Student: The target is a DUF1508 domain-containing protein from Alphaproteobacteria: MAGKFELYKDNGGEFRFRLKAGNGETVGTSEGYKQKASAENGIESVKTNAPNESRFEVKEGKNGKWYFNLKAANGQVILSSQGYASEAGAREGTGAVARAADGAKVDDQAI

The starting binder is a nanobody: QVQLQESGGGLVQPGGSLRLSCAASGTFDLGNVLGWYRQAPGKERELVASIFGFEKTKYAESVEGRFTISRDNVKNTLYLQMNSLKPEDTAMYYCRDEFYDSWGQGTQVTVSS

Backbone model:
């Protein structure tokens, strides 16, 4: 099943998105954007960059948890992950982002 | 369900300092998209400080230079160091984990002489 982006307005008045897998699990979240159009551009950037595994940066935290960031070509982080129990889990998560973003629709919850 | 717990609030004199802490319950880790928000009586909840990924922090203009957001990955704890506190900083402070769509219950900060 294709995933979806949820575009929403946070409690500080900024626009954000989450990418959800087809099973409804969140696989990544964005930073806050001052303008809705900027968040929409961020969503398109995720779709563009997620197929390229070199745009993911997988990092180990000190407590044994693993994380990833997805970066645009200019090095900006456009999506960030949860903590995973292993490096393999985090790398599977990067694949889940790529699959979820492919053909994903935008659920615009920011009115 | 991830639950967040704030601590470190209290009554403090103007010019004083407090350090707020936020931890996730159980075996869950805090995510990479975190923030502190506050709500004063009669006002809407507002962003105080946020972390995106490992590197990018943002601050509300009213607290920049006085507050520092940080994360200790070993302790799995988010902090807000609040220096040079003013009466207008009086509010309920909430921890937010954007990935899990989670809020803490809040910790009260009161700045009064």
């Amino acid at each position: 099943m294709a995933g979806k982006f949820e575009l929403y307005k946070d409690n500080g008045g900024e626009f954000r998105f989450r990418l959800k897998a087809g099973n409804g699990e969140t696989v990544g979240t964005s930073e806050g954007y001052k303008q809705k159009a900027s968040a929409e551009n961020g969503i398109e950037s995720v779709k563009t960059n997620a197929p390229n595994e070199s745009r993911f940066e997988v990092k180990e935290g000190k407590n044994g948890k693993w994380y990833f960031n997805l970066k645009a070509a200019n090095g900006q982080v456009i999506l960030s992950s949860q903590g995973y129990a292993s490096e393999a889990g985090a790398r599977e998560g990067t694949g889940a982002v790529a699959r979820a973003a492919d053909g994903a629709k935008v659920d615009d919850q920011a009115i | 369900q991830v639950q967040l717990q704030e601590s470190g609030g209290g009554l403090v004199q103007p010019g004083g300092s407090l350090r707020l802490s936020c931890a996730a319950s159980g075996t869950f880790d805090l995510g990479n998209v975190l923030g502190w928000y506050r709500q004063a009586p009669g006002k809407e909840r507002e962003l105080v400080a946020s972390i995106f990924g490992f590197e990018k922090t943002k601050y509300a203009e009213s607290v920049e230079g006085r507050f520092t957001i940080s994360r200790d990955n070993v302790k799995n704890t988010l902090y807000l160091q609040m220096n040079s506190l003013k009466p207008e900083d009086t509010a309920m402070y909430y921890c937010r984990d954007e990935f899990y769509d989670s809020w803490g219950q809040g910790t009260q900060v009161t700045v009064s002489s």

Where do they meet?

Tutor: The site spans strands and loops, including the target's Y8 to R18, T26 to G32, Y67 to N69 and V77 to Q82. All three binder CDR loops reach it, along with some framework residues. Numbering is sequential along each chain, with no antibody scheme. The structures and binding effects are all model predictions, so experiments might show something different.

Student: The binder's D29 forms a salt bridge with target K65, and its F99 rests against target T26, V27, T29, S81 and Q82. Should I worry that D29->N/F99->L might wreck binding?

Tutor: Yes, binding is predicted to worsen greatly, and no reliable pose emerges. Losing the charge pair, the broad aromatic ring or both could be responsible, but the two substitutions can't be separated here.

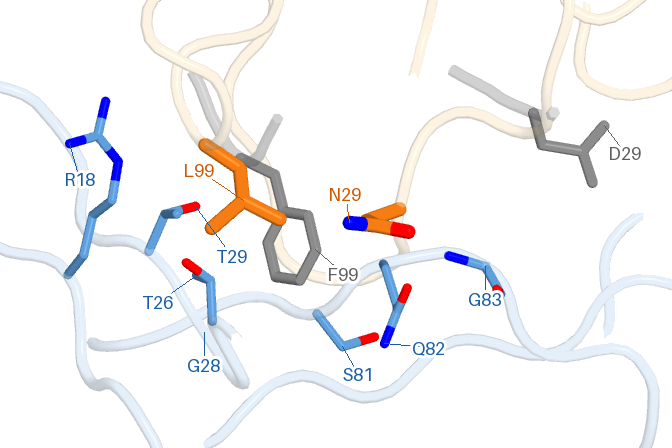
D29->N/F99->L laid onto the earlier pose, with old side chains gray, new ones orange and target residues, including T26, T29, S81 and Q82, blue. In every panel, a dashed line is a polar contact in that particular model; the text counts only contacts that most of the models share.

Student: The binder's V33 only grazes target R16, T29, S30 and S80. Should I prioritize V33->Y when choosing which binders to make?

Tutor: No, predicted binding falls. The variant can't be placed with confidence, but tyrosine is probably too large for the space around this CDR1 position.

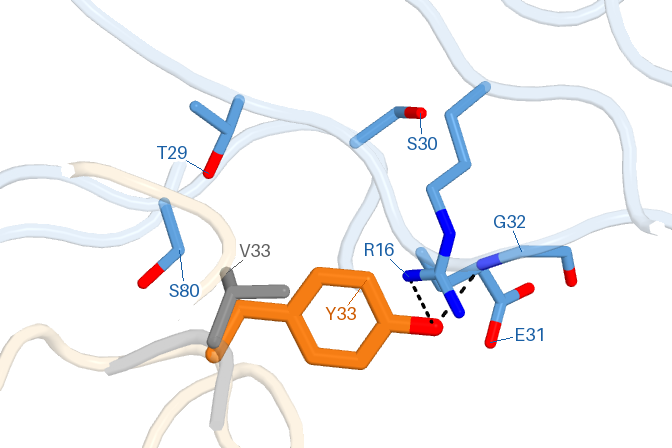
V33->Y with target R16, T29, S30 and S80.

Student: In CDR2, F52 lies against target S30, E31 and V77 through S80. Is complex formation favoured or disfavoured by F52->I?

Tutor: Disfavoured, in the prediction. There is no dependable pose to inspect, though a smaller, branched side chain may cover this partly hydrophobic patch less well than a flat ring.

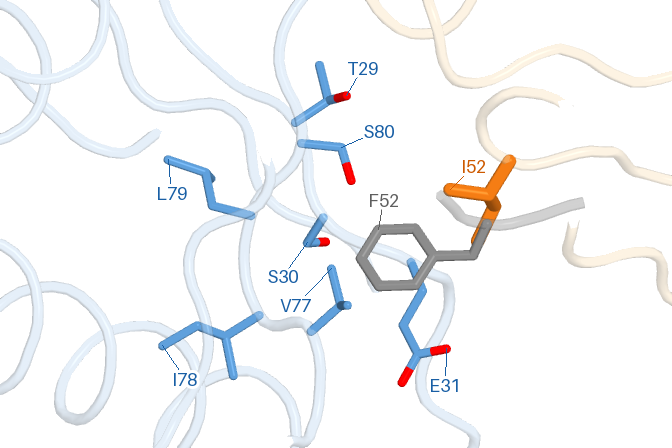
F52->I with target S30, E31 and V77 through S80.

Student: The binder's L30 brushes target Y67, and its F99 sits on the patch around target T29 and S81. Does L30->I/F99->Y make a better or a worse binder?

Tutor: A worse one is predicted, with its placement uncertain. The added hydroxyl may fit poorly, or isoleucine's branching may disturb CDR1. Neither substitution can be blamed individually.

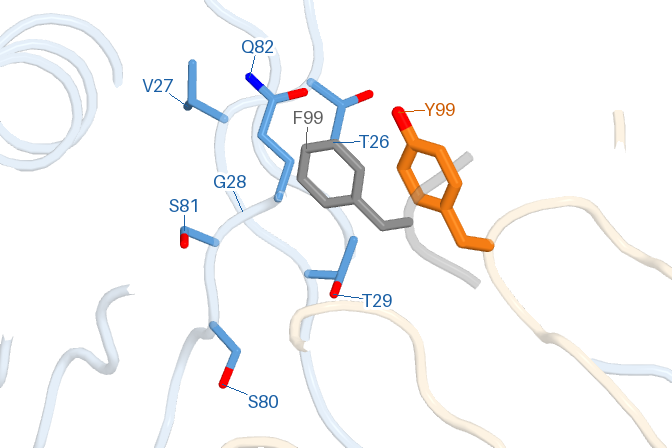
F99->Y with target T26 through T29, S81 and Q82.

Student: The binder's K56 makes a salt bridge with target E31. Which way does affinity move with K56->E?

Tutor: Predicted affinity stays about level, so the starting sequence remains the best design so far. E56 now sits near the like-charged E31, while the binder's F54 gains packing against target E57, F68 and N69. That packing may offset the lost salt bridge.

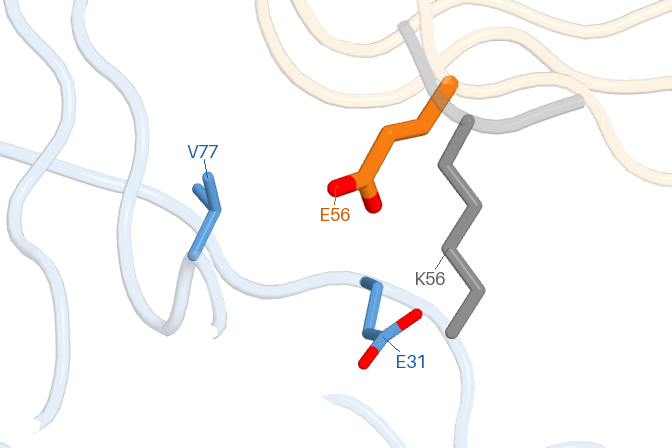
K56->E with target E31 and V77.

Student: G53 in CDR2 makes only light contact with target N69 and S80. I'm worried G53->L might spoil binding. Should I be?

Tutor: Yes, weaker binding is expected. No trustworthy pose shows why, but the loop may need glycine's small size or its backbone freedom.

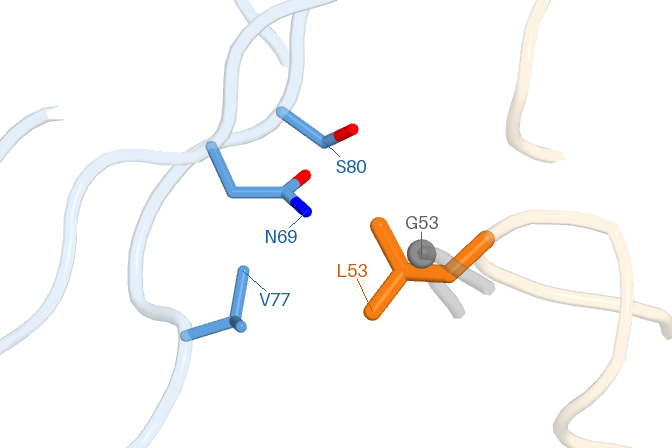
G53->L with target N69, V77 and S80.

Student: The binder's K58 pairs with target E14 and hydrogen-bonds to the backbone of target G32. Does K58->G deserve priority?

Tutor: No, computed binding falls sharply, and the complex has no convincing arrangement. Glycine removes the side chain behind those polar contacts and may also loosen the end of CDR2.

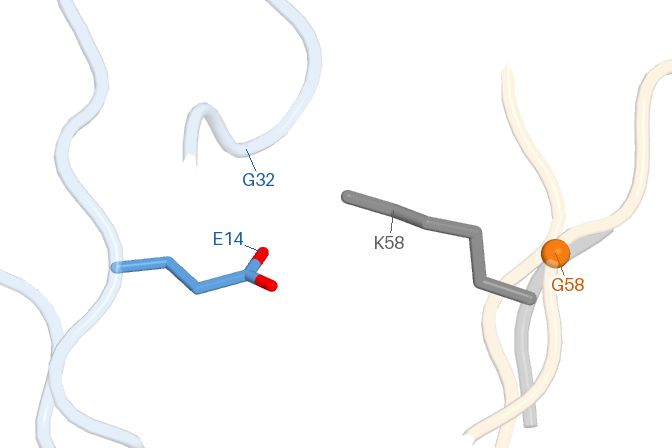
K58->G with target E14 and G32.

Student: Y100 in CDR3 just skims target Q82. Does Y100->T favour or disfavour the complex?

Tutor: It is predicted to favour it, making this the best design so far. T100 has no lasting target contact, but the backbone of the binder's L30 gains a hydrogen bond to target Y67. The benefit seems indirect, perhaps because shedding a bulky ring lets the loops settle.

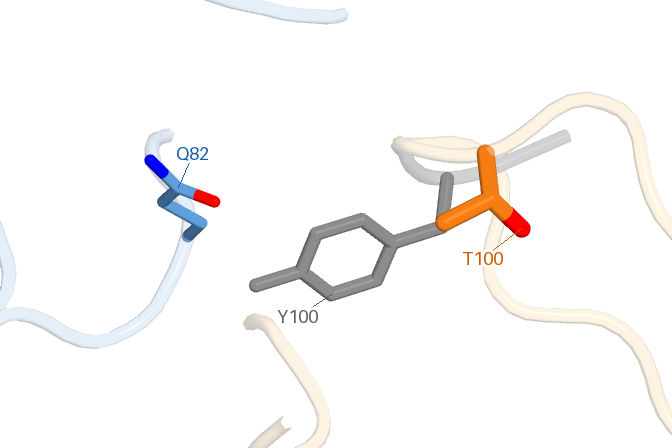
Y100->T with target Q82.

Student: With T100 carried forward, the binder's F99 covers target T26 through T29, S81 and Q82. Is the binder better or worse with F99->D?

Tutor: Far worse, by prediction, and without a credible pose. Aspartate probably loses the ring's broad packing and puts a charge where nothing compensates for its removal from water.

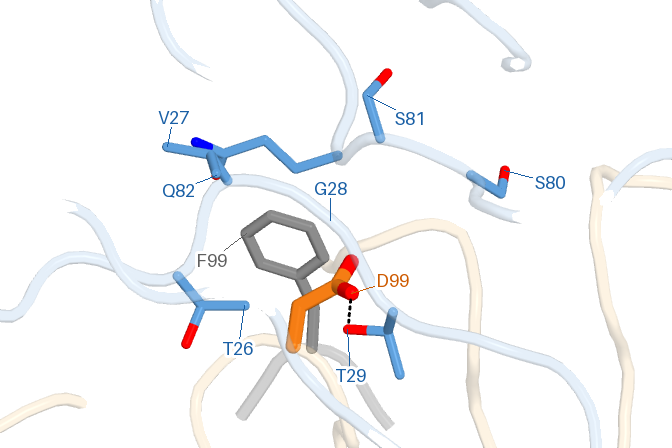
F99->D with target T26 through T29, S81 and Q82.

Student: The binder's G31 lightly touches target Y67 and S81 through G83. Its neighbour N32 leans on Y67 and hydrogen-bonds to target S80 and, backbone to backbone, S81. Where does affinity go with G31->F/N32->Q?

Tutor: Steeply downward, according to the prediction, which leaves the pose unresolved. Enlarging two adjacent residues may crowd CDR1 against the target, though this variant alone can't apportion the damage.

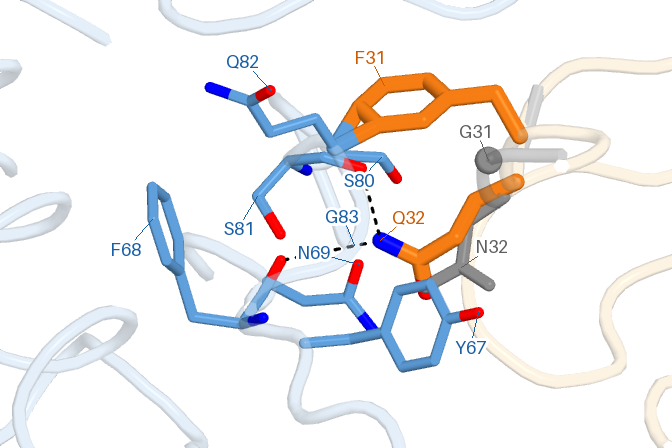
G31->F/N32->Q with target Y67 through N69 and S80 through G83.

Student: What about N32->Q alone, changing the residue that meets target Y67, S80 and S81? Should I fear for binding?

Tutor: Yes, it is predicted to weaken, though less than with the pair, suggesting that F31 adds harm of its own. Q32 packs against Y67 and S80 and hydrogen-bonds to target N69, S81 and the backbones of F68 and S81. The binder's L30 loses its backbone bond to Y67. These contacts don't clearly explain the decline, and more hydrogen bonds need not mean a better design.

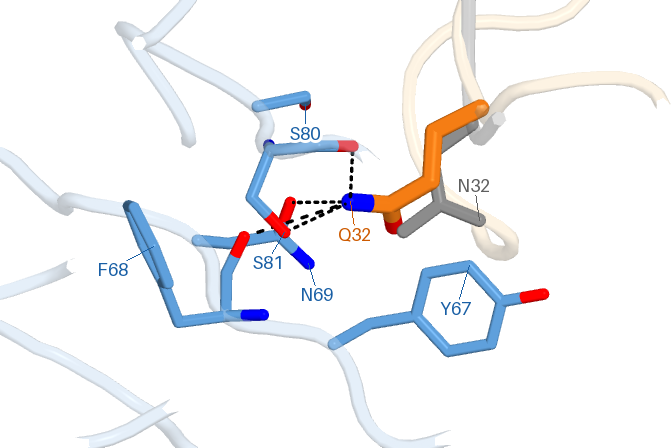
N32->Q with target Y67, F68, N69, S80 and S81.

Student: The binder still has N32 against target Y67, S80 and S81. Its E98, in CDR3, hydrogen-bonds to target Y8 and both packs and pairs with target R16. Should I prioritize N32->Q/E98->G?

Tutor: Yes, predicted binding rises, and this becomes the best design so far. Q32 makes much the same contacts as it does alone, the L30 bond is again lost, and G98 hardly reaches target Y8 and T29. The binder's V33 now packs against T29 and its L47 against target E14, although its R96 approaches the like-charged R16. Since N32->Q alone does worse, E98->G accounts for the turnaround, perhaps by letting the surfaces fit closer. Whether Q32 helps once G98 is present remains unknown.

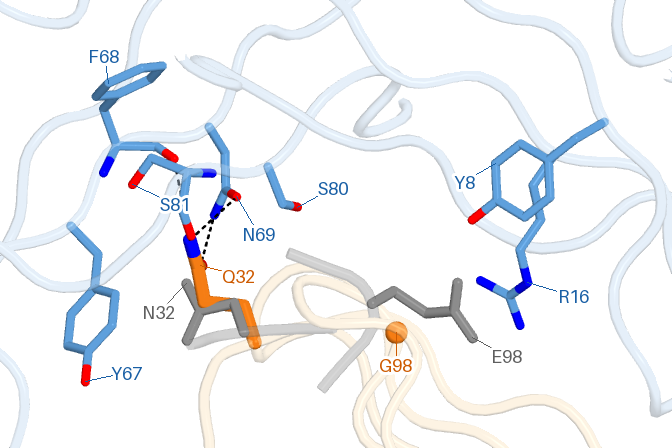
N32->Q/E98->G with target Y8, R16, Y67, N69, S80 and S81.

Student: Keeping both substitutions, the binder's V33 rests on target T29. Is complex formation favoured or disfavoured by V33->A?

Tutor: Neither, as the prediction is about the same, so valine stays. A33 only brushes target R16, T29 and S30, while the binder's F54 picks up packing with target E57 and N69. This position seems to tolerate shrinking better than growing to tyrosine.

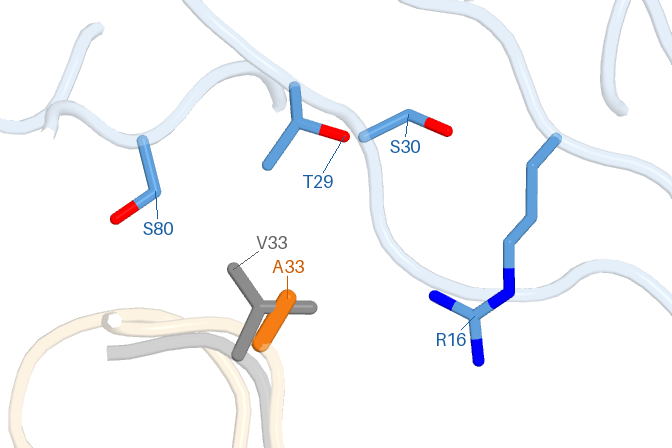
V33->A with target R16, T29, S30 and S80.

Student: The binder's Q32 packs against target Y67 and S80 and bonds to F68, N69 and S81. Its F52 covers target S30, E31 and V77 through S80. Would you judge Q32->G/F52->I a better or a worse binder?

Tutor: A much worse one, as modelled. G32 scarcely meets S80 and S81, and I52 keeps only S30, E31 and V77. The binder's K56 loses its salt bridge to E31, though its G98 gains a backbone bond to target T29. Thinning both contacts around S80 probably explains the drop, consistent with the earlier result for F52->I alone.

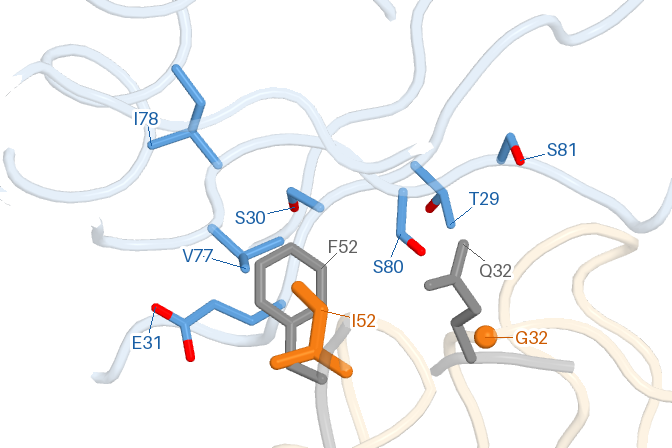
Q32->G/F52->I with target S30, E31, V77, S80 and S81.

Student: T57 in CDR2 has no persistent contact with the target. Which direction does affinity take with T57->I?

Tutor: Upward in the prediction, so this is now the best design so far. I57 makes no steady contact either, but the neighbouring K58 switches its salt bridge from target E14 to target E31. Isoleucine may adjust how CDR2 sits, although the contacts don't establish a cause.

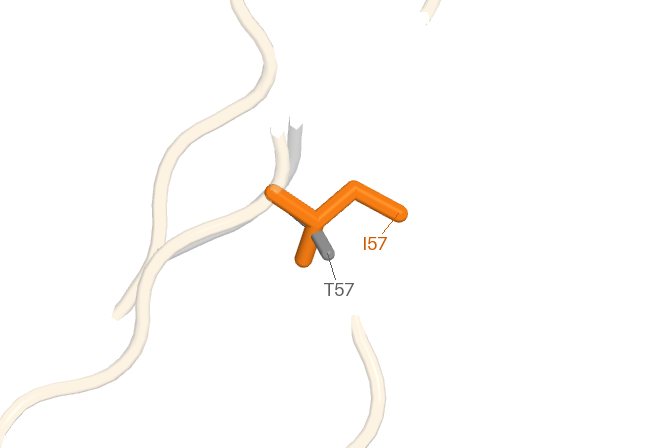
T57->I, with no target residue close enough to be drawn.

Student: With I57 in place, the binder's G98 sits lightly against target Y8, R16 and T29. Should I worry about G98->E?

Tutor: Yes, binding is predicted to become far weaker. Glutamate regains its bond to Y8 and its salt bridge with R16, but lies near the negative target D10. Some contacts appear elsewhere, including binder K58 with target E14, while binder Y37 and L47 lose contacts with E14 and binder E55 loses its bridge to target K71. Repulsion and a shifted fit plausibly outweigh the gains.

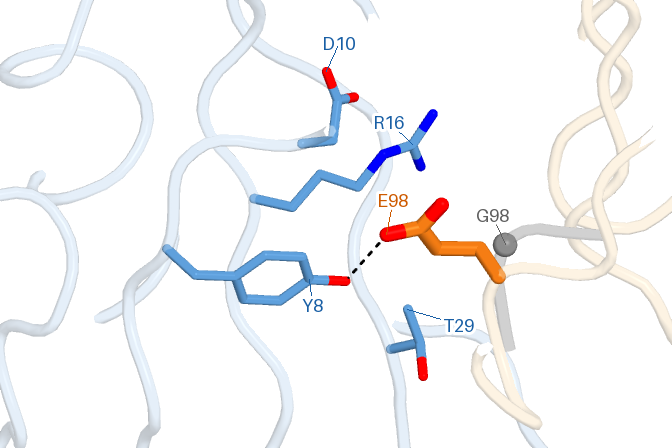
G98->E with target Y8, D10, R16 and T29.

Student: The backbone of the binder's G53 now hydrogen-bonds to target N69. Is G53->N one to prioritize?

Tutor: No, expected binding falls. N53 meets target V77 in place of that bond, and the binder's R96 gains a bond to target Y8. However, binder F52 loses target I78 and L79, and binder V33 loses target T29. Leucine also does worse here, so a side chain of this size probably displaces the loop.

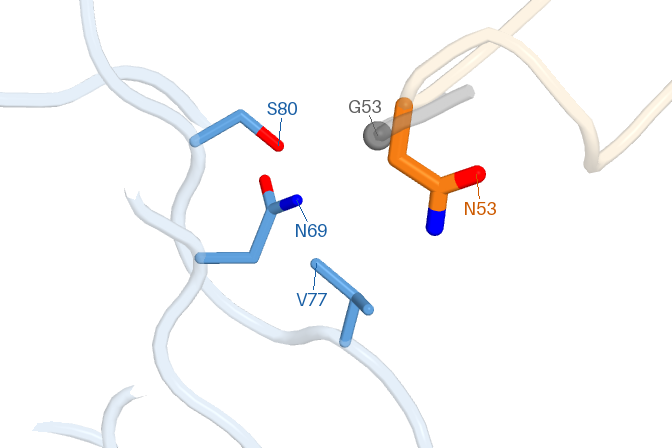
G53->N with target N69, V77 and S80.

Student: Which design comes out best overall?

Tutor: The one carrying N32->Q/T57->I/E98->G/Y100->T. It is predicted to bind far better than the start, with moderate confidence in the modelled interface. Its sequence is: QVQLQESGGGLVQPGGSLRLSCAASGTFDLGQVLGWYRQAPGKERELVASIFGFEKIKYAESVEGRFTISRDNVKNTLYLQMNSLKPEDTAMYYCRDGFTDSWGQGTQVTVSS

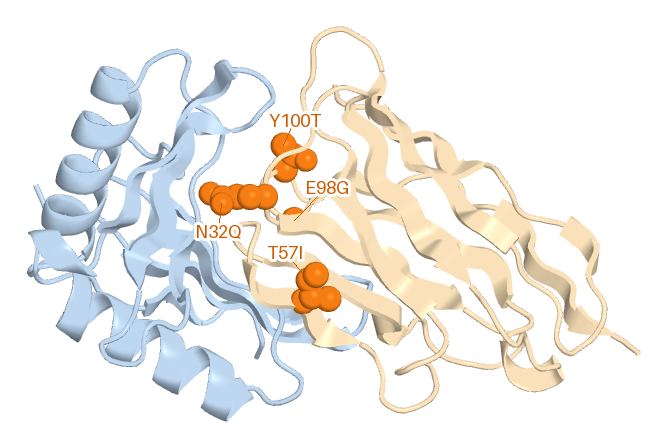
The whole final complex, with the target pale blue, the binder pale orange and side chains that differ from the start as orange spheres.

Student: So what does this target want from a binder?

Tutor: The predictions favour two phenylalanine anchors: binder F52 over target S30, E31 and V77 through S80, and binder F99 over target T26, G28, T29, S81 and Q82. They also favour lysine at binder position 58, reaching a target glutamate and the G32 backbone, whereas the charge at 56 seems less important. The binder's D29 keeps its bridge to target K65, though its contribution is never isolated. Its Q32 supplies hydrogen bonds around target N69 and S81, but fares well only alongside G98.

Elsewhere on the binder, the predictions favour leaving room: glycine at 31, 53 and 98, and valine or alanine at 33. I57 and T100 appear to help without steady target contact. Avoid shrinking the aromatic anchors, putting an acidic residue at 99, removing the K58 side chain or adding bulk where the loops lie close to the target. Also avoid glutamate at 98 alongside Q32, since its salt bridge to target R16 appears to cost more than it returns.